The binder covers a patch of a Chryseobacterium DUF2511 domain-containing protein where a long loop and its neighbouring helices present tryptophan and aliphatic side chains, charged residues and exposed backbone groups. All structures and binding effects described here are computed, and none has been measured in the laboratory.

The target has the sequence MSCNSTEHKTLKFTKANYNGKWPFSVSQVEIYCSGYSQIYCKADNGKTYALNGSAKGASHNDPSISKVEEIWLDDPDWEGLKISYGDFITQGLILCENR

The starting design, a 66-residue minibinder, is QPPSAADRRRLRRYERFFERAKKRFPDHAALFNRAVELARKDASLLAYLRGLALEFPTPDDPPVFQ

Predicted structure:
């Protein structure tokens, strides 16, 4: 078993408790860090999404990792924008440092 | 709202960043252009640009936008 972490630390966010605009069409995500700085989320639809560029690059050929655009919502207040999920990346990067 | 000098410096760095990001992610160029356009008019959207910079470009660009 080459991967180590049987006790992955995750950060859970839910639409019901989120302070701000919820960026996804799903109601819950669990954020985790993998590798050097790859940030992913596992959503309550059972799928895993690559959130940042490092994760998107690393998972390019991995069919088990889905594109975040599948669940990423348009911003109803700002035509042409999507609702930012950058806060989840910032929080996930803290996990990379503390793992 | 009118931008401070610090806000204008941050905006110029984001403009340069998103010019590079459009080359890597051409399918999202409209999103990047719209976000930069709005941030020129409303400095509160500088925080949005920071989030967008984390969401798209590879980590080859340092986190200079914090």
């Amino acid at each position: 078993m080459s991967c180590n972490s049987t006790e992955h630390k995750t950060l859970k966010f839910t639409k019901a408790n989120y302070n701000g605009k919820w960026p996804f069409s799903v109601s819950q995500v669990e954020i985790y860090c993998s590798g050097y700085s790859q940030i992913y989320c596992k959503a309550d639809n059972g799928k895993t999404y690559a959130l940042n560029g490092s994760a998107k690059g690393a998972s390019h050929n991995d069919p088990s990792i889905s594109k975040v655009e599948e669940i990423w919502l348009d911003d109803p207040d700002w035509e042409g924008l999507k609702i930012s999920y950058g806060d989840f990346i910032t929080q996930g990067l803290i996990l990379c440092e503390n793992r | 709202q009118p931008p401070s000098a610090a806000d204008r410096r941050r905006l110029r760095r984001y403009e340069r960043f998103f010019e590079r990001a459009k080359k890597r992610f051409p399918d999202h160029a409209a999103l990047f252009n719209r976000a930069v356009e709005l941030a020129r008019k409303d400095a509160s959207l500088l925080a949005y640009l920071r989030g967008l910079a984390l969401e798209f470009p590879t980590p080859d660009d340092p986190p200079v936008f914090q």

Every mutation is in the binder. Each variant is made from the running best, initially the starting design, and is compared with it.

The first variant combines D42I, Y48F and L54F. Binder Asp42, in a loop, grazes target Trp78. On helix 3, Tyr48 lies against target Leu81, Lys82 and Ser84 and hydrogen-bonds to the Lys82 backbone, while Leu54 meets target Gly86 and Ile89. The variant comes out far behind in the prediction, with no reliable placement on the target. Phenylalanine lacks tyrosine's hydrogen-bonding hydroxyl, which may contribute, although the mutations cannot be separated.

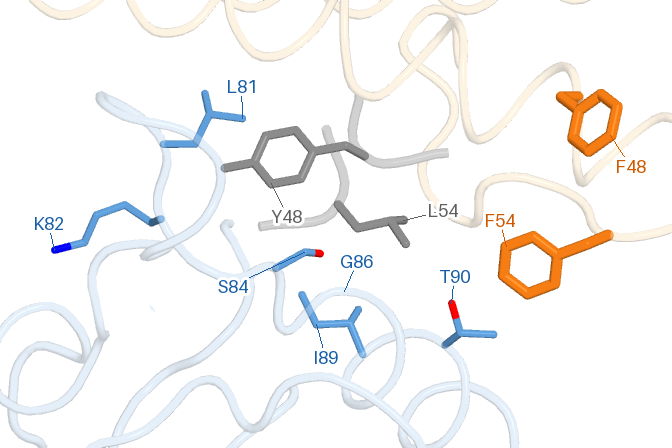
Y48F and L54F are overlaid on the earlier pose near target Leu81, Lys82, Gly86 and Ile89, with old side chains gray, new ones orange and target residues blue. The close-ups each come from a single predicted structure, whose polar contacts are dashed; some don't hold up in repeat predictions, and the text doesn't count them.

L45R, Y48E and P59K replace the helix 3 leucine resting on target Trp78, the same tyrosine, and a loop proline without a lasting contact. The calculation strongly disfavors this combination and finds no convincing binding mode. Placing charges against the nonpolar faces of target Trp78 and Leu81 is a plausible cause.

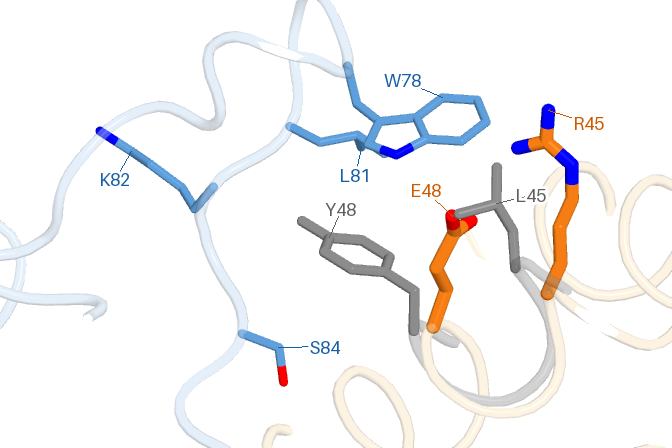
Y48E and L45R are shown with target Trp78, Leu81, Lys82 and Ser84.

R50H alters a helix 3 arginine that only brushes target Thr90. Predicted binding is essentially unchanged, and the mutation is not kept. Histidine makes no persistent contact, suggesting that the arginine's touch contributes little.

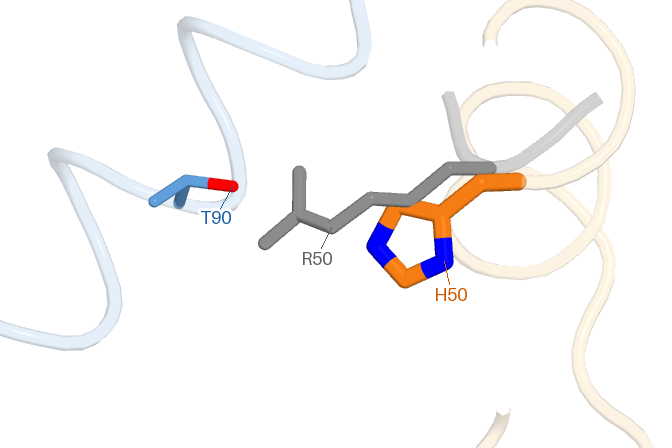
R50H is shown beside target Thr90.

The next variant carries R34V, L38Q and E55D. On helix 2, Arg34 hydrogen-bonds to the target's Glu79 backbone and lies along Gly80 and Leu81, while Leu38 touches target Trp78 and Leu81. Glu55, on helix 3, nestles among target Trp72, Tyr85, Gly86 and Ile89, hydrogen-bonding to Ser84 and the backbone of Tyr85 and Gly86. These mutations are predicted to destabilize the complex severely, leaving no dependable pose. Aspartate may be too short to reach the glutamate's partners, though the helix 2 changes could also be responsible.

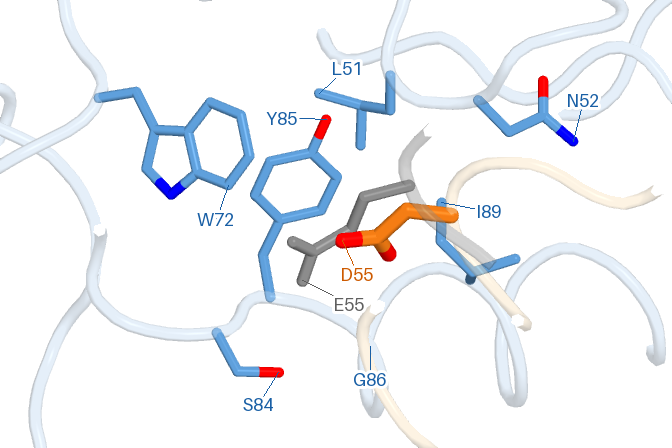
E55D is shown among target Trp72, Ser84, Tyr85, Gly86 and Ile89.

L45M exchanges the leucine on target Trp78 for a more flexible nonpolar residue. It draws level in silico, so the starting design stays. Methionine only skims target Leu81, which implies that this particular tryptophan contact is dispensable.

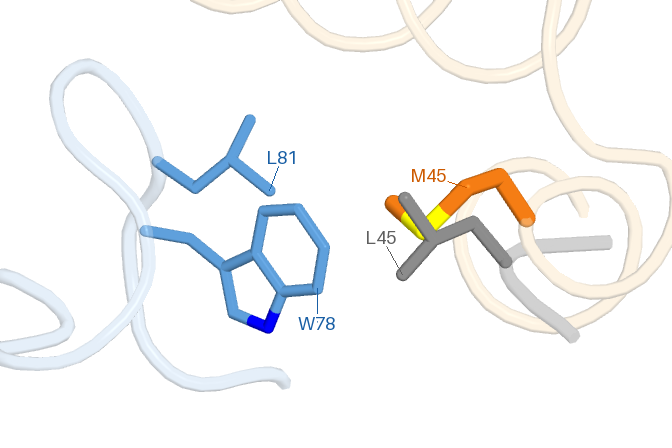
L45M is shown with target Trp78 and Leu81.

P59K now appears alone, replacing the loop proline that has no regular target partner. It is predicted to boost binding and becomes the running best. Lysine has no regular partner either, so the contacts do not explain the gain.

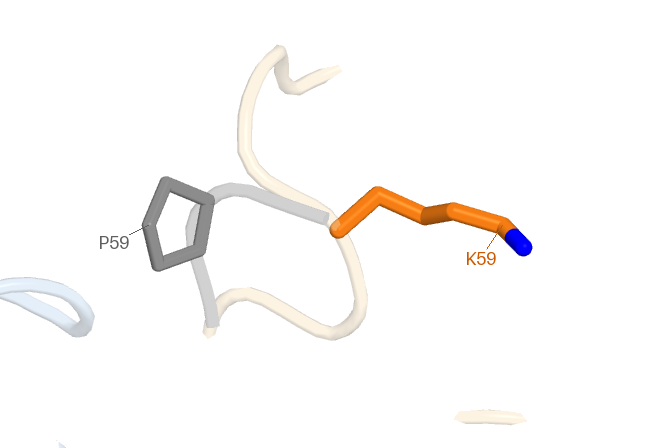
P59K is shown with the old binder overlaid on the new pose and no target residue close enough to draw.

F25Y, H28K and P57Q change a loop phenylalanine without stable contacts, a helix 2 histidine hydrogen-bonded to target Glu69, and a loop proline against target Gly53. The variant comes out ahead in the prediction, and all three are carried forward. Tyr25 reaches target Lys56, Lys28 forms a salt bridge with target Glu69, and the Gln57 backbone pairs with that of target Gly53 and Ser54. Nearby, binder Glu55 and Lys59 gain backbone hydrogen bonds to target Gly53 and Ser54 respectively, and binder Thr58 settles on Gly53. Removing proline frees a backbone amide and may let this segment align with the target, but no single mutation can be credited.

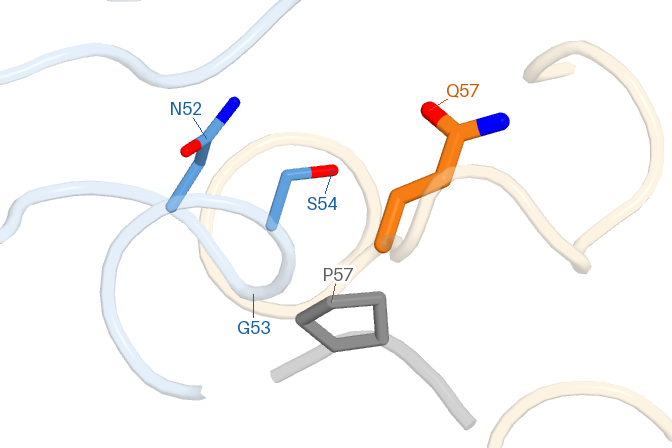
P57Q is shown with target Asn52, Gly53 and Ser54.

A35Q and E55D replace a helix 2 alanine that just reaches target Leu81 and the glutamate bonded to target Ser84, Tyr85 and Gly86. The pair underperforms badly in silico, and no trustworthy pose emerges. Aspartate retains the charge, so lost reach is a likelier problem, with added bulk at binder position 35 another candidate.

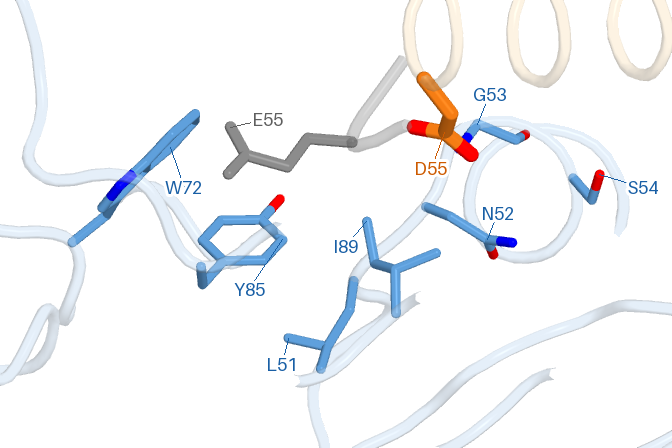
E55D is shown with target Gly53, Ser54, Trp72, Tyr85 and Ile89.

A35T, L45A and F56M affect that alanine, the leucine on target Trp78, and a helix 3 phenylalanine against target Trp72. Together they are predicted to diminish binding sharply. The binder has no well-defined position, perhaps because it gives up nonpolar surface at both tryptophans while threonine crowds the alanine's site.

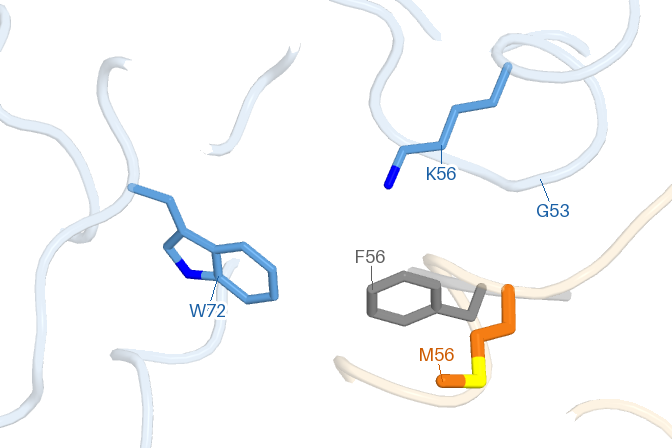
F56M is shown with target Gly53, Lys56 and Trp72.

R34Q and L45F replace the arginine running along target Glu79 to Leu81 and the leucine on target Trp78. The calculation shows no clear preference, and neither is retained. Both new residues reproduce the old contacts, while binder Lys59 gains target Tyr36 and binder Leu31 loses target Trp72. Position 34 thus seems able to do without a charge, and position 45 to accept a ring.

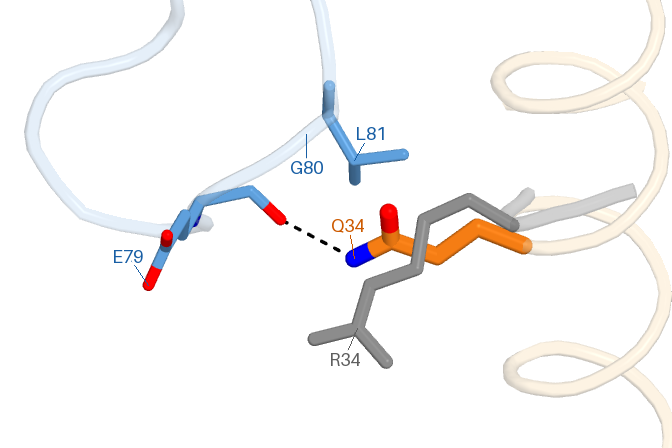
R34Q is shown with target Glu79, Gly80 and Leu81.

Y48I, E55V and T58L put aliphatic residues in place of the tyrosine bonded to target Lys82, the glutamate bonded to target Ser84 through Gly86, and the loop threonine on target Gly53. The variant falls far behind in the prediction and cannot be placed with confidence. None of the new side chains can form hydrogen bonds, which probably leaves polar target groups without partners.

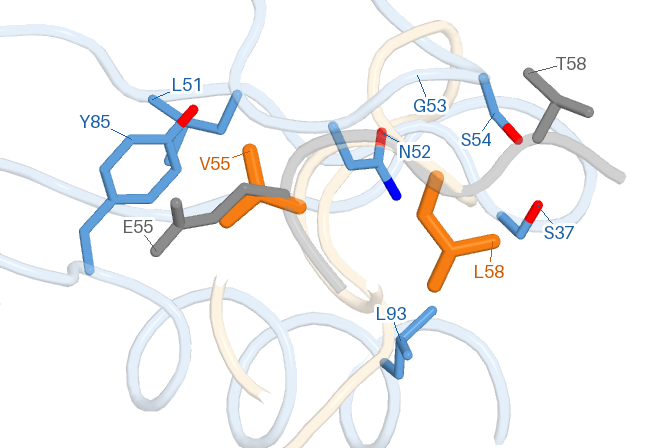
E55V and T58L are overlaid on the earlier pose near target Asn52, Gly53, Ser54 and Tyr85.

A35I alone enlarges the alanine at the edge of target Leu81. It is heavily disfavored by the calculation. Isoleucine does press against Leu81, and binder Arg50 gains a hydrogen bond to target Thr90, but binder Lys28 and Leu31 lose target Glu69 and Trp72 respectively. The extra bulk may shift helix 2, consistent with the variants that contain glutamine or threonine here.

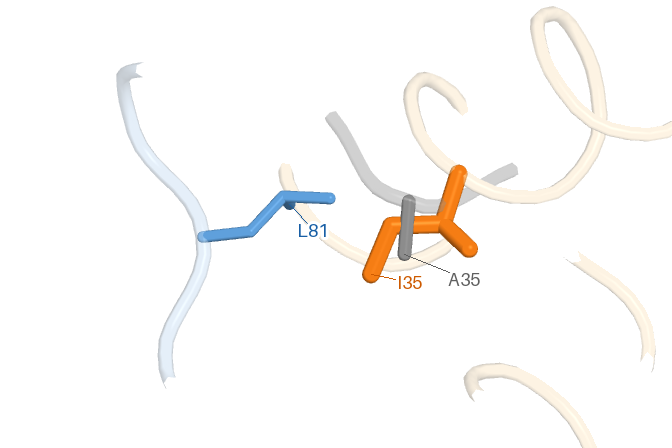
A35I is shown beside target Leu81.

P3L and R50Y change a proline near the amino terminus, which has no sustained contact, and the arginine brushing target Thr90. This variant outperforms the running best in silico and takes its place. Leu3 remains unengaged, Tyr50 only grazes target Thr90, and binder Lys59 picks up target Tyr36. That contact also arises with R34Q and L45F, so the interface offers no clear explanation.

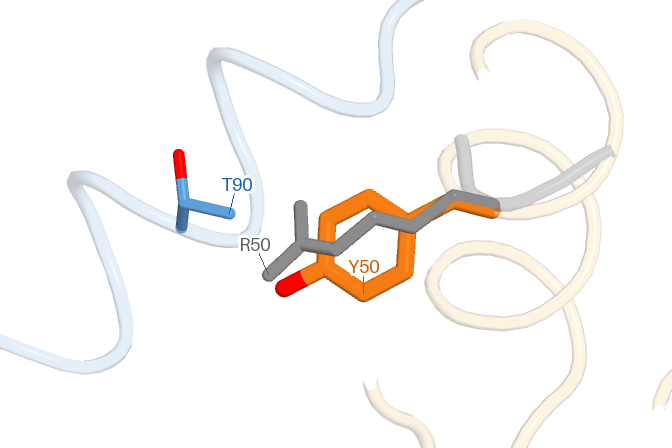
R50Y is shown beside target Thr90.

T58R lengthens the loop residue lying on target Gly53. The predicted stability of the complex hardly moves, and threonine stays. Arginine keeps the same contact, which apparently depends little on the side chain.

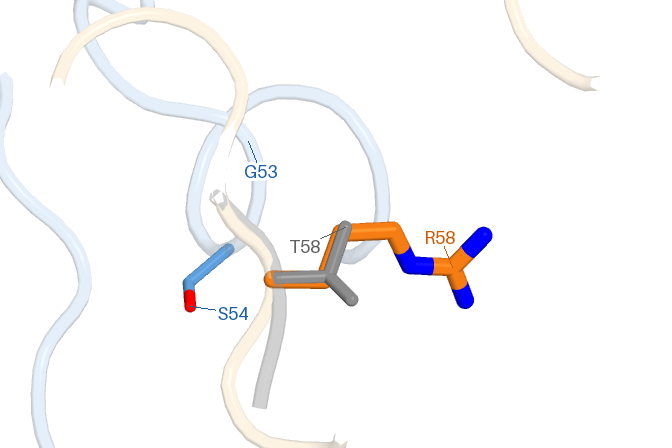
T58R is shown with target Gly53 and Ser54.

K28E reverses the charge of the lysine salt-bridged to target Glu69. The two designs finish about even in the prediction, and lysine is retained. The new glutamate sits near the like charge of Glu69, while binder Glu55 gains contact with target Trp72. The salt bridge may be worth little, as is common where water screens charges, or the added contact may offset its loss.

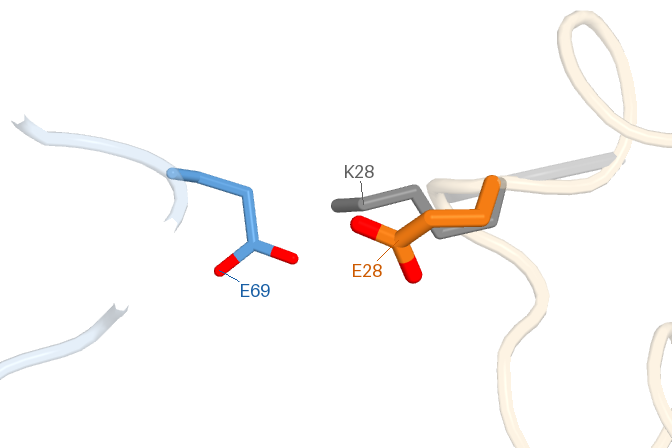
K28E is shown beside target Glu69.

D27E extends a helix 2 aspartate that does not steadily engage the target. It is neither favored nor disfavored by the calculation and is set aside. Glutamate likewise finds no partner, as might be expected of a conservative change outside the interface.

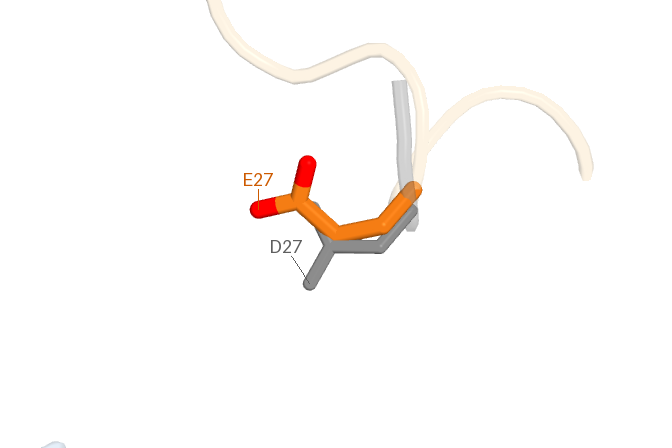
D27E is shown with no target residue close enough to draw.

A47P replaces a helix 3 alanine that also lacks a consistent contact. The variant performs comparably in silico and is not adopted. Proline adds no contact, and since it usually strains helices, its tolerance here is unexplained.

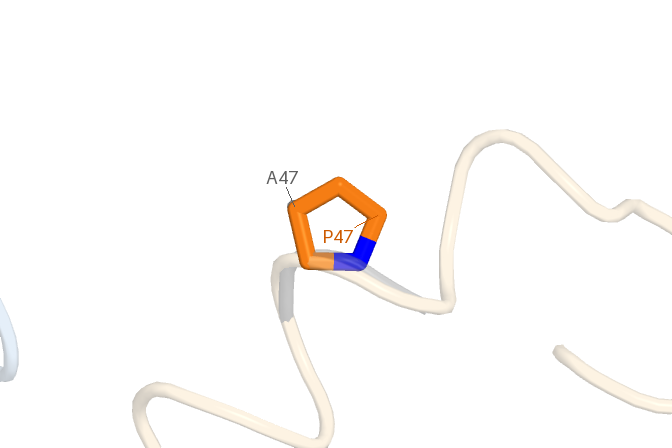
A47P is shown with no target residue within drawing distance.

K59P restores the original proline where lysine now touches target Tyr36 and hydrogen-bonds through its backbone to target Ser54. Predicted binding holds steady, and lysine remains. Proline loses the hydrogen bond but rests against both residues, which may compensate. The earlier advantage of lysine therefore seems to depend on the surrounding sequence.

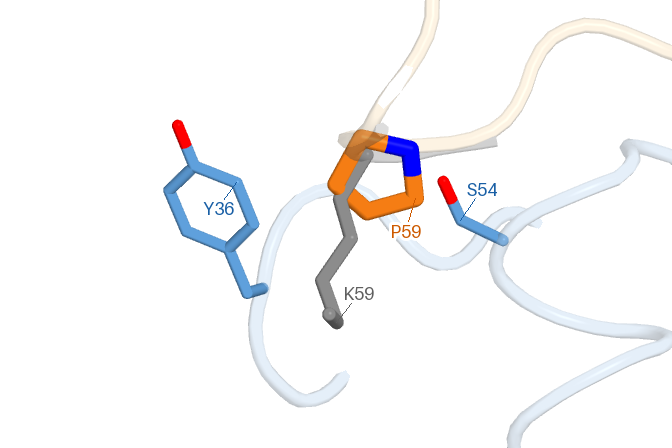
K59P is shown with target Tyr36 and Ser54.

L38W, L54I and E55N alter the leucine on target Trp78 and Leu81, the leucine on target Ile89, and the glutamate bonded to target Ser84 through Gly86. The combination is predicted to destabilize the complex greatly. Trp38 keeps its neighbours and adds a hydrogen bond to the target's Glu79 backbone, and Ile54 touches target Gly86 and Ile89. Asn55 still contacts target Gly53 and Tyr85 but loses the hydrogen bonds to Lys56, Ser84, Tyr85 and Gly86. That loss is the likeliest cause, although no variant changes Glu55 alone.

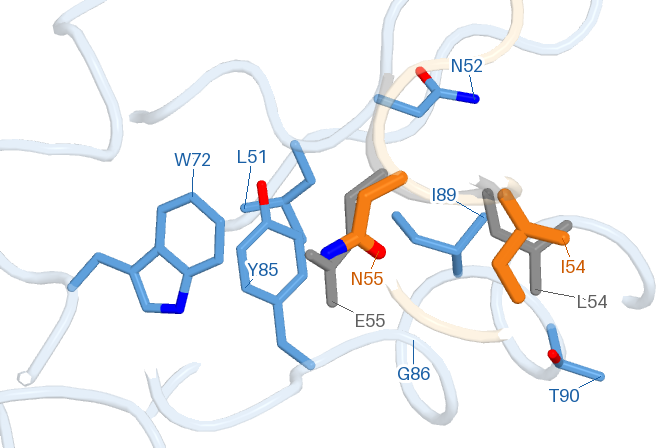
E55N and L54I are shown with target Trp72, Tyr85, Gly86, Ile89 and Thr90.

The best design overall carries P3L, F25Y, H28K, R50Y, P57Q and P59K, and comes out far ahead of the starting design in the prediction. Its complex is modelled with confidence, and its sequence is QPLSAADRRRLRRYERFFERAKKRYPDKAALFNRAVELARKDASLLAYLYGLALEFQTKDDPPVFQ

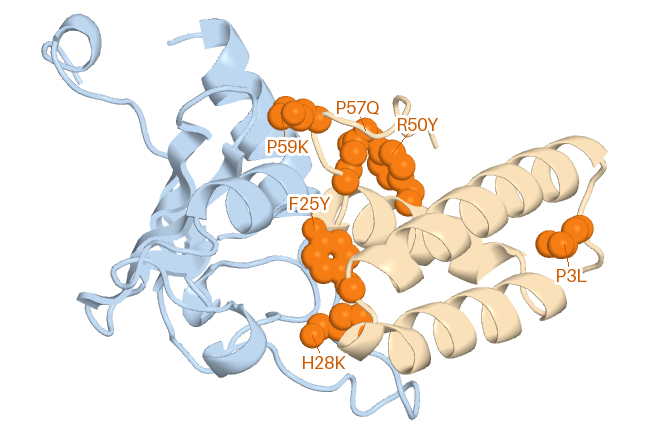
The whole final complex is shown with the target pale blue, the binder pale orange and side chains that differ from the start as orange spheres.

Against this target, the predictions favor a binder that hydrogen-bonds to exposed backbone and surrounds those bonds with nonpolar packing. Glutamate at binder position 55 appears central, reaching target Ser84, Tyr85 and Gly86, and tyrosine at 48 suits the target's Lys82 backbone. Binder Leu31, Leu38, Leu45, Leu52, Leu54 and Phe56 cover target Trp72, Trp78, Leu81 and Ile89. Position 45 accepts leucine, methionine or phenylalanine, and position 34 a long hydrogen-bond donor such as arginine or glutamine. Binder Tyr25, Lys28 and Gln57 are favored as a group, with the loop after helix 3 lying along target Gly53 and Ser54, although a positive charge at 28 is not required.

The predictions argue against enlarging binder Ala35, even when doing so adds a contact. They also disfavor variants that shorten or neutralize Glu55, replace Tyr48, or put small or polar residues against the target's tryptophans, though these cautions rest on mutations made in combination.